The target is a holo-[acyl-carrier-protein] synthase from the Terrabacteria group: MKGIGIDIIEIGRIKDAVNNYGEKFLRRVYSPTEIKYCTRQKAYRIPELAVRFAAKEAYSKAMGTGIKGFGRSNRGLEWQDIEIVNNQDGKPHLSFQGKILDNVQVSLSHSRDYAVASVYVES

The starting design is an 89-residue minibinder: DDDGVVVVAEVVGSGKYIRFRFKSGGVVVELDLSRFDRAKTREERKRVVRELREESDRLARRMSPSARRQFRAIADANLALLDIIADLD

Folding the sequences together gives this model.
């Protein structure tokens, strides 16, 4: 079974969420590893946070169930359980609870104003 | 579908709306995200997000498959963000 998800989010919306909610927002969406990767010196790398947000939502769409569809609990799966990790070459991969998903391809891109992610799930 | 054109999405205002224009038709399709800001409780915010998702689905069903993919690419991410924010309060 194959699935594809494509999501676009304005980088400014992620910036606003970070400015308004700080660590509450970051810890709700991103793993500690992702937060460390998206932090340079004393500042958050907002475009990198935005592409990862888009990638997680795109994965949810490619799976056809949404993030809440991973368990059948009232809370569903947590956003931070889905991680974008980069190998030595900088190529992004998607992992779930620390396990790289070999059947999933992810592509991340951003311009000055928009972040785009596409996710392709192989059977 | 008689226009088969690229849907160009715009965010206008202070990020309060998601608007789509059909190039050949000039039709504006709009989701009013400001309803979220006006909600005062967590329960109201969650209800508003549900209502916006239902409206988004209704709009998407009226679109060609190509327009629908473009619309969903923007709308789904924005609504997911609001859903998260509603849980933070």
């Amino acid at each position: 079974m194959k699935g594809i998800g494509i999501d676009i989010i304005e980088i400014g919306r992620i910036k606003d969420a970070v400015n308004n909610y700080g660590e509450k927002f970051l810890r709700r969406v991103y793993s500690p590893t992702e937060i460390k990767y998206c932090t340079r010196q004393k500042a958050y790398r907002i475009p990198e946070l935005a592409v990862r947000f888009a990638a997680k939502e795109a994965y949810s769409k490619a799976m056809g169930t949404g993030i809440k569809g991973f368990g059948r609990s009232n809370r569903g799966l947590e956003w931070q359980d889905i991680e974008i990790v980069n190998n030595q070459d900088g190529k992004p991969h998607l992992s779930f609870q620390g396990k790289i998903l070999d059947n999933v391809q992810v592509s991340l891109s951003h311009s000055r104003d928009y972040a785009v992610a596409s996710v392709y799930v192989e059977s | 579908d008689d226009d088969g054109v690229v849907v160009v999405a715009e965010v206008v205002g202070s990020g309060k709306y998601i608007r789509f224009r059909f190039k050949s038709g000039g039709v504006v399709v709009e989701l009013d995200l400001s309803r979220f800001d006006r909600a005062k409780t967590r329960e109201e915010r969650k209800r508003v997000v549900r209502e916006l998702r239902e409206e988004s689905d209704r709009l998407a069903r009226r679109m060609s498959p190509s327009a629908r993919r473009q619309f969903r690419a923007i709308a789904d991410a924005n609504l997911a963000l609001l859903d998260i924010i509603a849980d933070l309060d």

The binder lays its third helix across the target. One end meets target strand residues I6 to I9 and nearby K61, the middle passes R13, F53 and W79, and the other end reaches Y21, K24, F25 and R28. All structures here are computed, so read every effect on binding as a prediction. Mutations are always in the binder, and each round is compared with the baseline, the best design so far.

## Round 1: V11K, I84V

With V11K and I84V, predicted affinity is essentially unchanged, and the baseline stays. Loop position 11 gives up only a faint contact with target E10. On the third helix, the smaller V84 keeps target F25, V29 and W79 but loses F53, which binder A80 now touches, perhaps compensating.

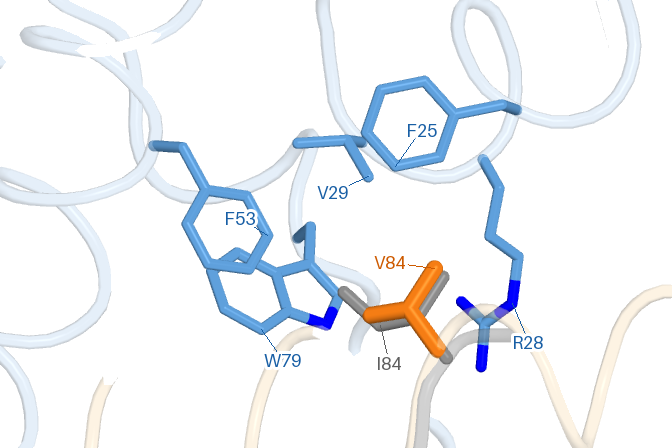
I84V near target F25, R28, V29, F53 and W79, with the old side chain gray, the new one orange and target residues blue. The close-ups each come from a single predicted structure, whose polar contacts are dashed; the discussion ignores those that don't recur across predictions.

## Round 2: I74V

I74V makes no appreciable difference to predicted affinity and is not kept. Both side chains rest against target I8, so isoleucine's extra carbon appears dispensable.

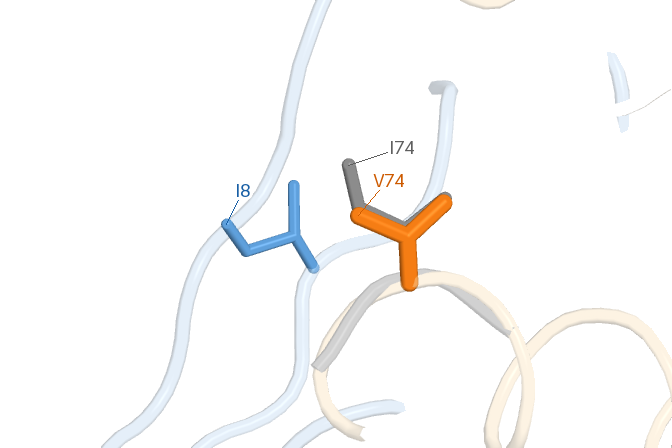
I74V beside target I8.

## Round 3: R72K, A73D, A80G, D87E

Predicted affinity decreases sharply with these four third-helix mutations, which are discarded. K72 loses a backbone hydrogen bond to target K61. D73 gains a salt bridge to K61 and keeps its backbone bond to target I8, but no longer packs against that residue. G80 loses target W79, while E87 preserves the bridge to target R28. Lost packing and glycine's poor helix propensity may both contribute.

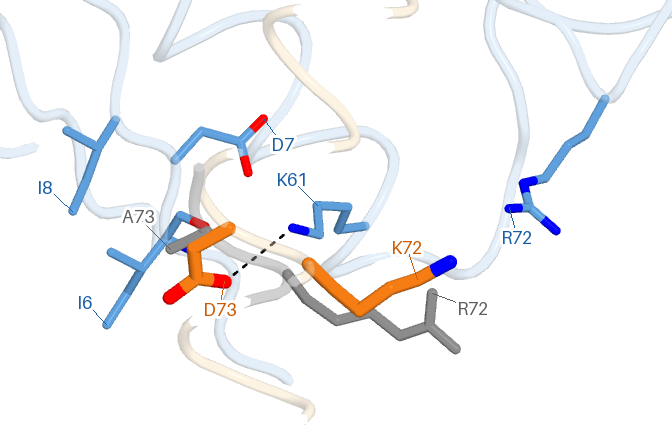
A73D and R72K with target I6, D7, I8, K61 and R72.

## Round 4: Y17H

Predicted affinity holds steady with Y17H, so the baseline stands. This loop tyrosine only grazes target R13 and the histidine makes no lasting contact, leaving little at stake.

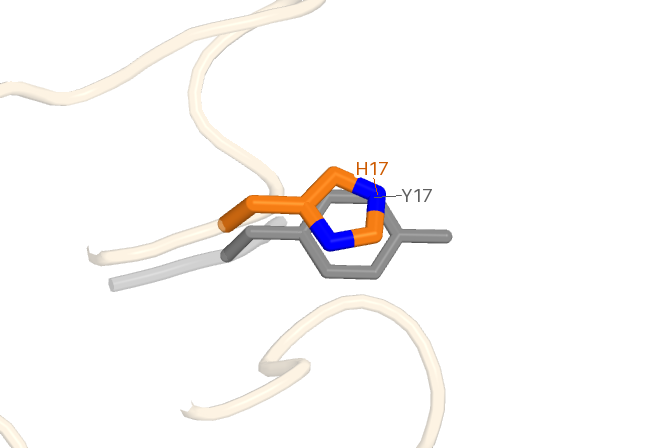
Y17H, with no target residue close enough to draw.

## Round 5: A73K, D83M, I84F, L88F

This set brings a large decrease in predicted affinity and is dropped. K73 keeps alanine's contacts, and M83 merely brushes target residues 67 to 70. F84 trades target F25 for R28, while F88 keeps leucine's neighbors but loses a backbone hydrogen bond to target K24. Two added rings may fit this patch poorly, though no mutation is tested separately.

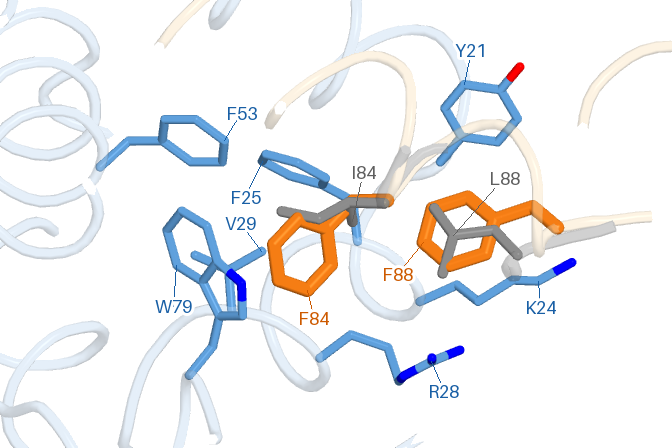
I84F and L88F among target Y21, K24, F25, R28, V29, F53 and W79.

## Round 6: L33M

L33M leaves predicted affinity about level and is not adopted. This first-helix position is peripheral: leucine scarcely reaches target R13, and methionine has no steady partner.

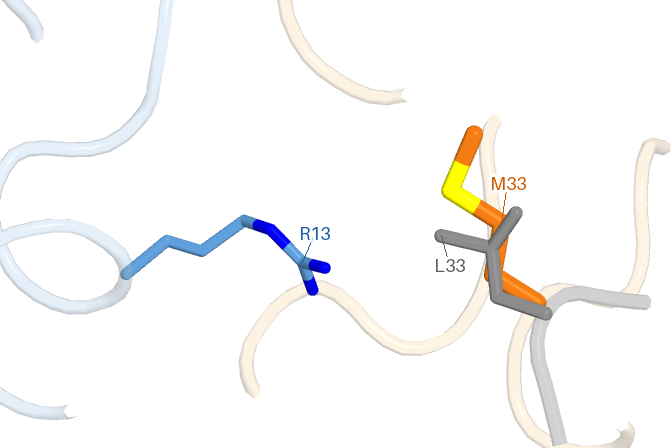
L33M and target R13.

## Round 7: I74F, D76N, L81M, I84R

Together these decrease predicted affinity greatly, and the baseline is retained. No reliable complex emerges, so only the old contacts can guide us. D76N removes the charge that pairs with target K61, and I84R introduces one among target F25, V29, F53 and W79. Either could be costly, as could reshaping the nonpolar residues at 74 and 81.

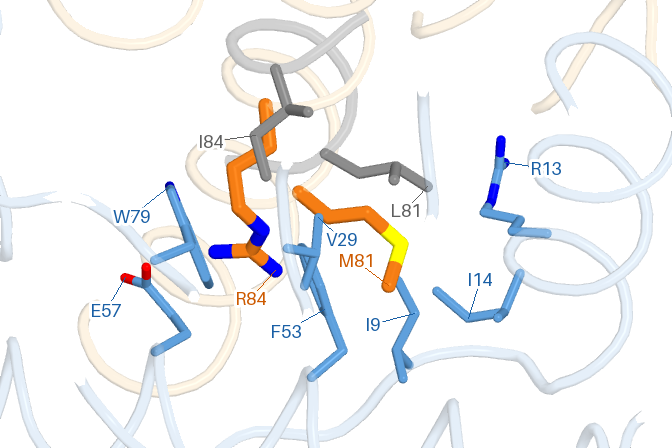
L81M and I84R laid onto the earlier design's pose, with target I9, R13, I14, V29, F53, E57 and W79.

## Round 8: R45L, I74L, L81V, I84V

Predicted affinity decreases steeply, and the variant, whose placement is uncertain, is set aside. R45, on the second helix, hardly reaches target Y21, I74L is conservative, and V84 was tolerated earlier. L81V is therefore a reasonable suspect: a shorter, β-branched side chain may not span leucine's contacts with target R13, I14, F25 and F53.

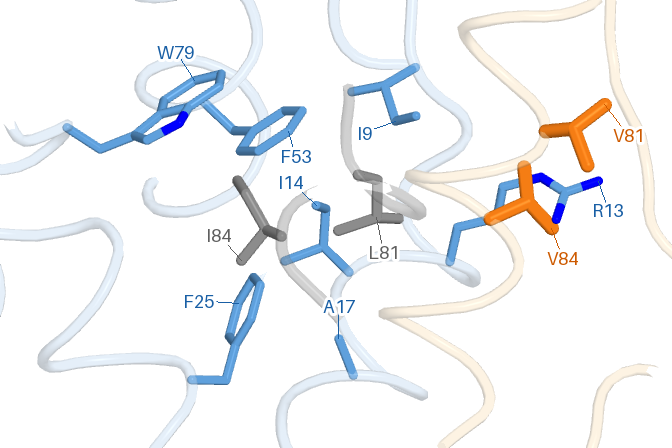
L81V and I84V laid onto the earlier design's pose, with target I9, R13, I14, A17, F25, F53 and W79.

## Round 9: D76Y, L88T

A large decrease in predicted affinity follows D76Y and L88T, and neither is kept. The model finds no dependable pose. Tyrosine cannot reproduce the salt bridge to target K61, and small, polar threonine probably covers less of target Y21, K24, F25 and R28 than leucine does.

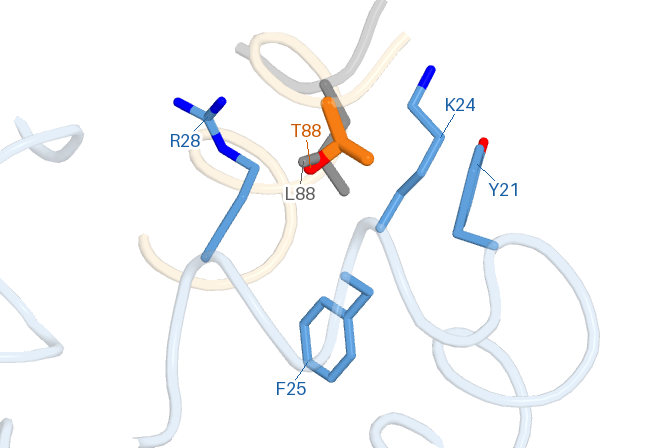
L88T with target Y21, K24, F25 and R28.

## Round 10: D76N, L81K

This pair also decreases predicted affinity sharply and is rejected, with no trustworthy pose to inspect. N76 would relieve repulsion from target E57 but forfeit the bridge to K61. Lysine at 81 would bring a charge into the largely nonpolar patch of target I14, F25 and F53.

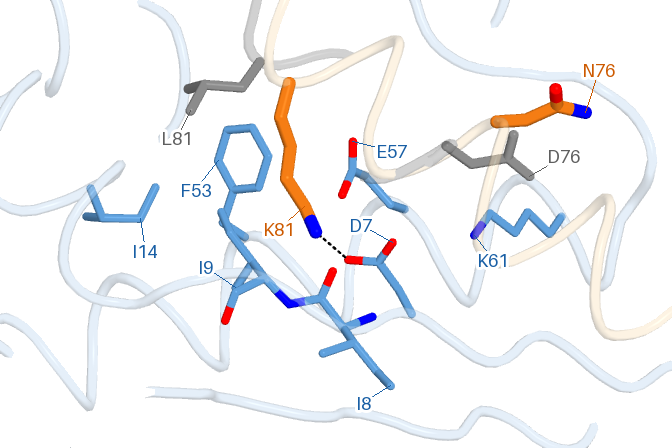
L81K and D76N with target D7, I8, I9, I14, F53, E57 and K61.

## Round 11: Y17H, I18P, N78E, I84V

Predicted affinity increases with these four, and all enter the baseline. Midway along the third helix, E78 replaces asparagine's hydrogen bond to target R13 with a salt bridge. V84 exchanges target F53 for R28, and binder A80 picks up F53. Loop residues H17 and P18 make no stable contacts. The new charge pair is a plausible cause, but it is not isolated.

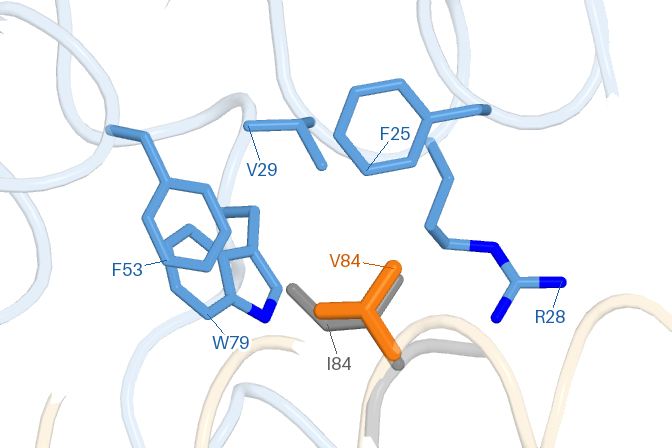
I84V among target F25, R28, V29, F53 and W79.

## Round 12: K16R, I74V

K16R with I74V increases predicted affinity, giving a new baseline. Neither residue at loop position 16 holds a steady target contact, and V74 meets target I8 just as isoleucine does. The contacts do not explain the gain.

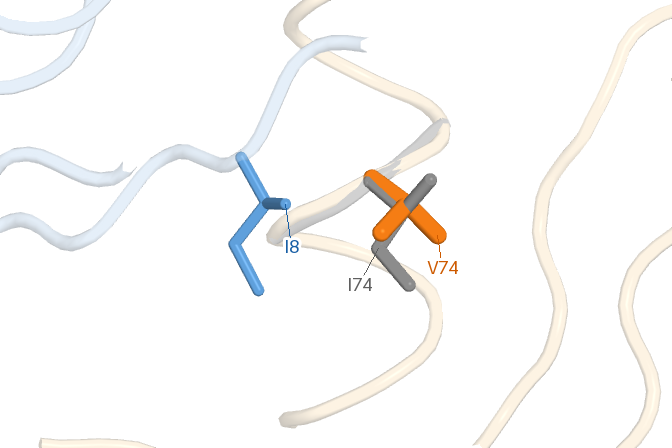
I74V next to target I8.

## Round 13: V74I, E78H

With V74I and E78H, predicted affinity decreases, so both are dropped. Position 74 still touches target I8. H78 turns to target I9 and the backbone of E10, abandoning the salt bridge to R13. Binder A9 and V11 also lose backbone hydrogen bonds, while R16 gains one. The result fits a preference for an acid at 78, although two positions change.

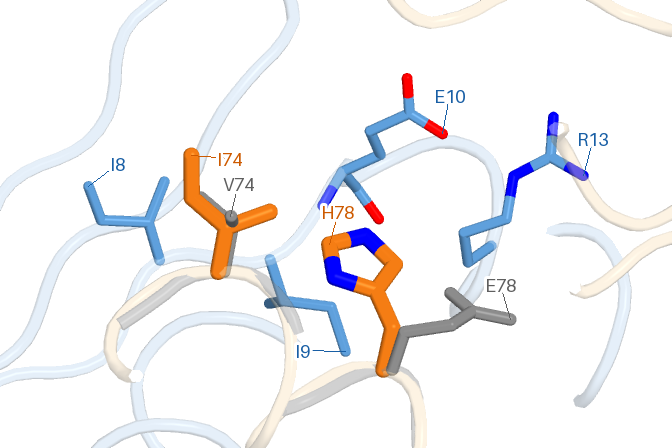
E78H and V74I with target I8, I9, E10 and R13.

## Round 14: R72Y, A73I, V74H, A80L

These mutations cause a steep decrease in predicted affinity and go no further. H74 still meets target I8, I73 adds target D7, and L80 adds target I67 and F70. However, binder positions 72, 73 and 77 lose backbone hydrogen bonds to target K61, I8 and D7, respectively. Larger side chains may be holding the helix away from the target strand.

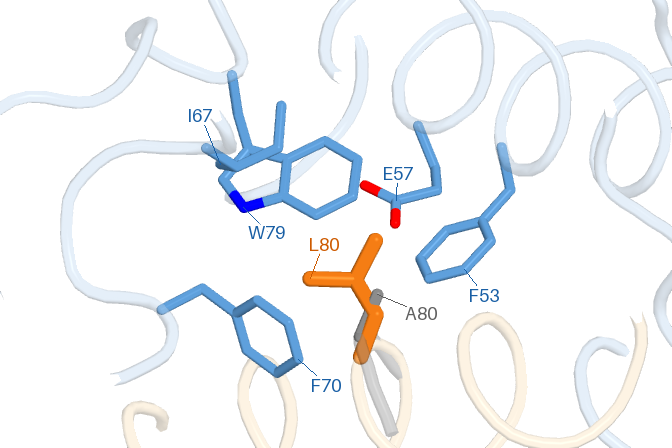
A80L with target F53, E57, I67, F70 and W79.

## Round 15: A73N, D87W

Predicted affinity decreases greatly for A73N with D87W, and the baseline stays. The bound arrangement cannot be modeled with confidence. Asparagine would put a polar group against target I6 and I8, and tryptophan cannot form the salt bridge to target R28.

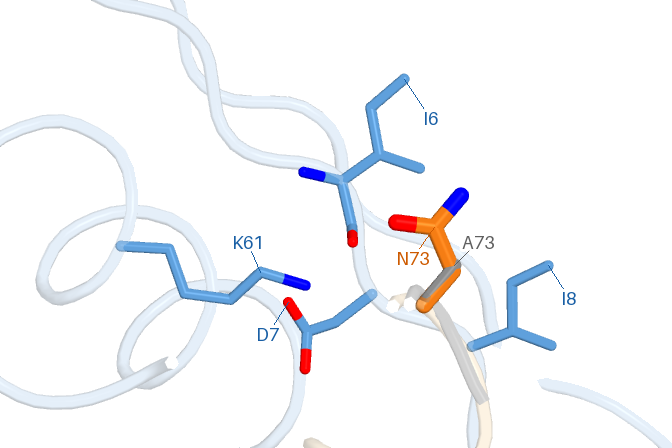
A73N laid onto the earlier design's pose, with target I6, D7, I8 and K61.

## Round 16: E10A

E10A barely moves predicted affinity and is not carried forward. Binder E10, on the first strand, lies near the target's own E10, whereas alanine just skims that residue and target Y114. Removing this like-charge pair seems to matter little.

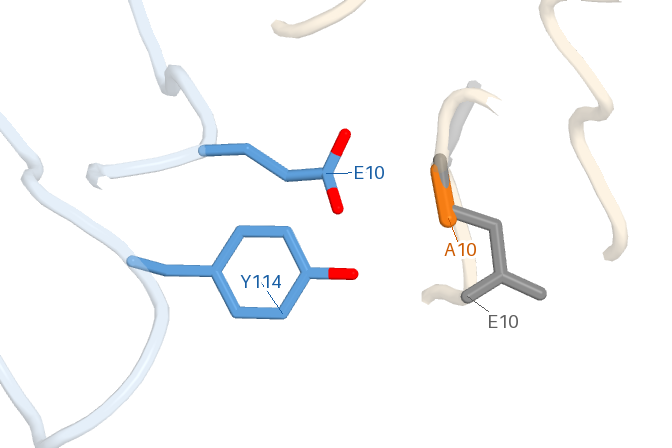
E10A near target E10 and Y114.

## Round 17: V11K

V11K alone increases predicted affinity and joins the baseline. Valine touches target R13 and forms a backbone hydrogen bond with target E10, while lysine has no steady contact. The benefit appears indirect: binder R16 and H17 now hydrogen-bond to R13, and R16 meets target N20, although A9 and V74 lose contacts. V11K with I84V was neutral in round 1, so the effect may depend on the mutations acquired since.

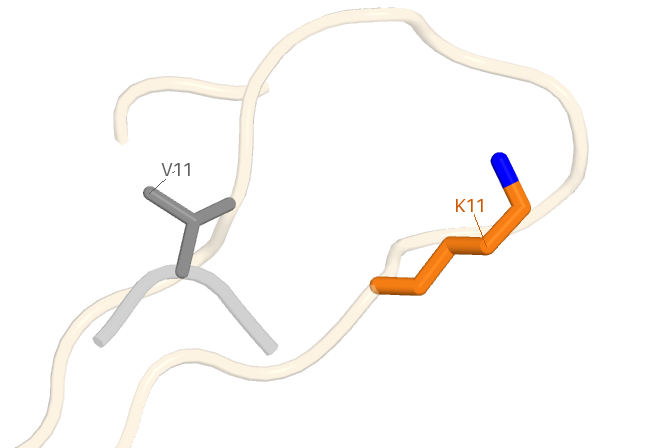
V11K, with the old binder laid onto the new pose and no target residue close enough to draw.

## Round 18: P18R, L82I

P18R and L82I produce a large decrease in predicted affinity and are not kept. In the loop, R18 bridges to target E10 but sits near the like charge of target R13. On the third helix, I82 loses a faint contact with R13, and V84 slips from target R28. Repulsion or the loss of proline's rigidity may outweigh the new bridge.

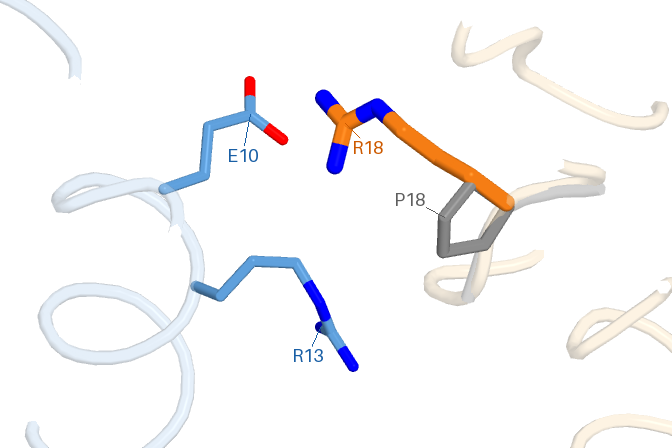
P18R with target E10 and R13.

## The resulting design

The best design comes from round 17: DDDGVVVVAEKVGSGRHPRFRFKSGGVVVELDLSRFDRAKTREERKRVVRELREESDRLARRMSPSARRQFRAVADAELALLDVIADLD

It carries V11K, K16R, Y17H, I18P, I74V, N78E and I84V. Its predicted affinity is far higher than the starting design's, and its interface is modeled confidently.

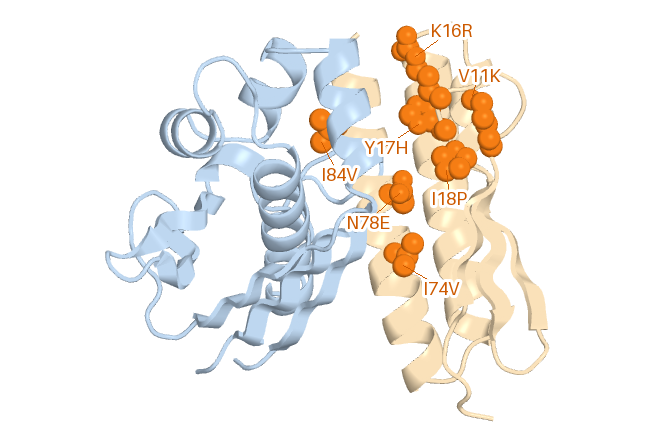
The final complex, with the target pale blue, the binder pale orange and side chains that differ from the start as orange spheres.

## What this target wants

The predictions favor a closely seated helix, with alanines at binder positions 73, 77 and 80 and backbone hydrogen bonds to target D7, I8 and K61. They favor aliphatic side chains over the nonpolar surface: L81 against target I9, F25 and F53, valine or isoleucine at 84 against F25, V29 and W79, and L88 against Y21 and F25. Around these, binder acids D76, E78 and D87 pair with target K61, R13 and R28. Loop residues R16 and H17 add hydrogen bonds to R13 in the design carrying K11.

The predictions argue against larger side chains at 73 and 80, positive charge at 18, 81 or 84, aromatic rings at 84 and 88, and removing any of the three acids. These warnings come from combined mutations, so each is tentative for a single position.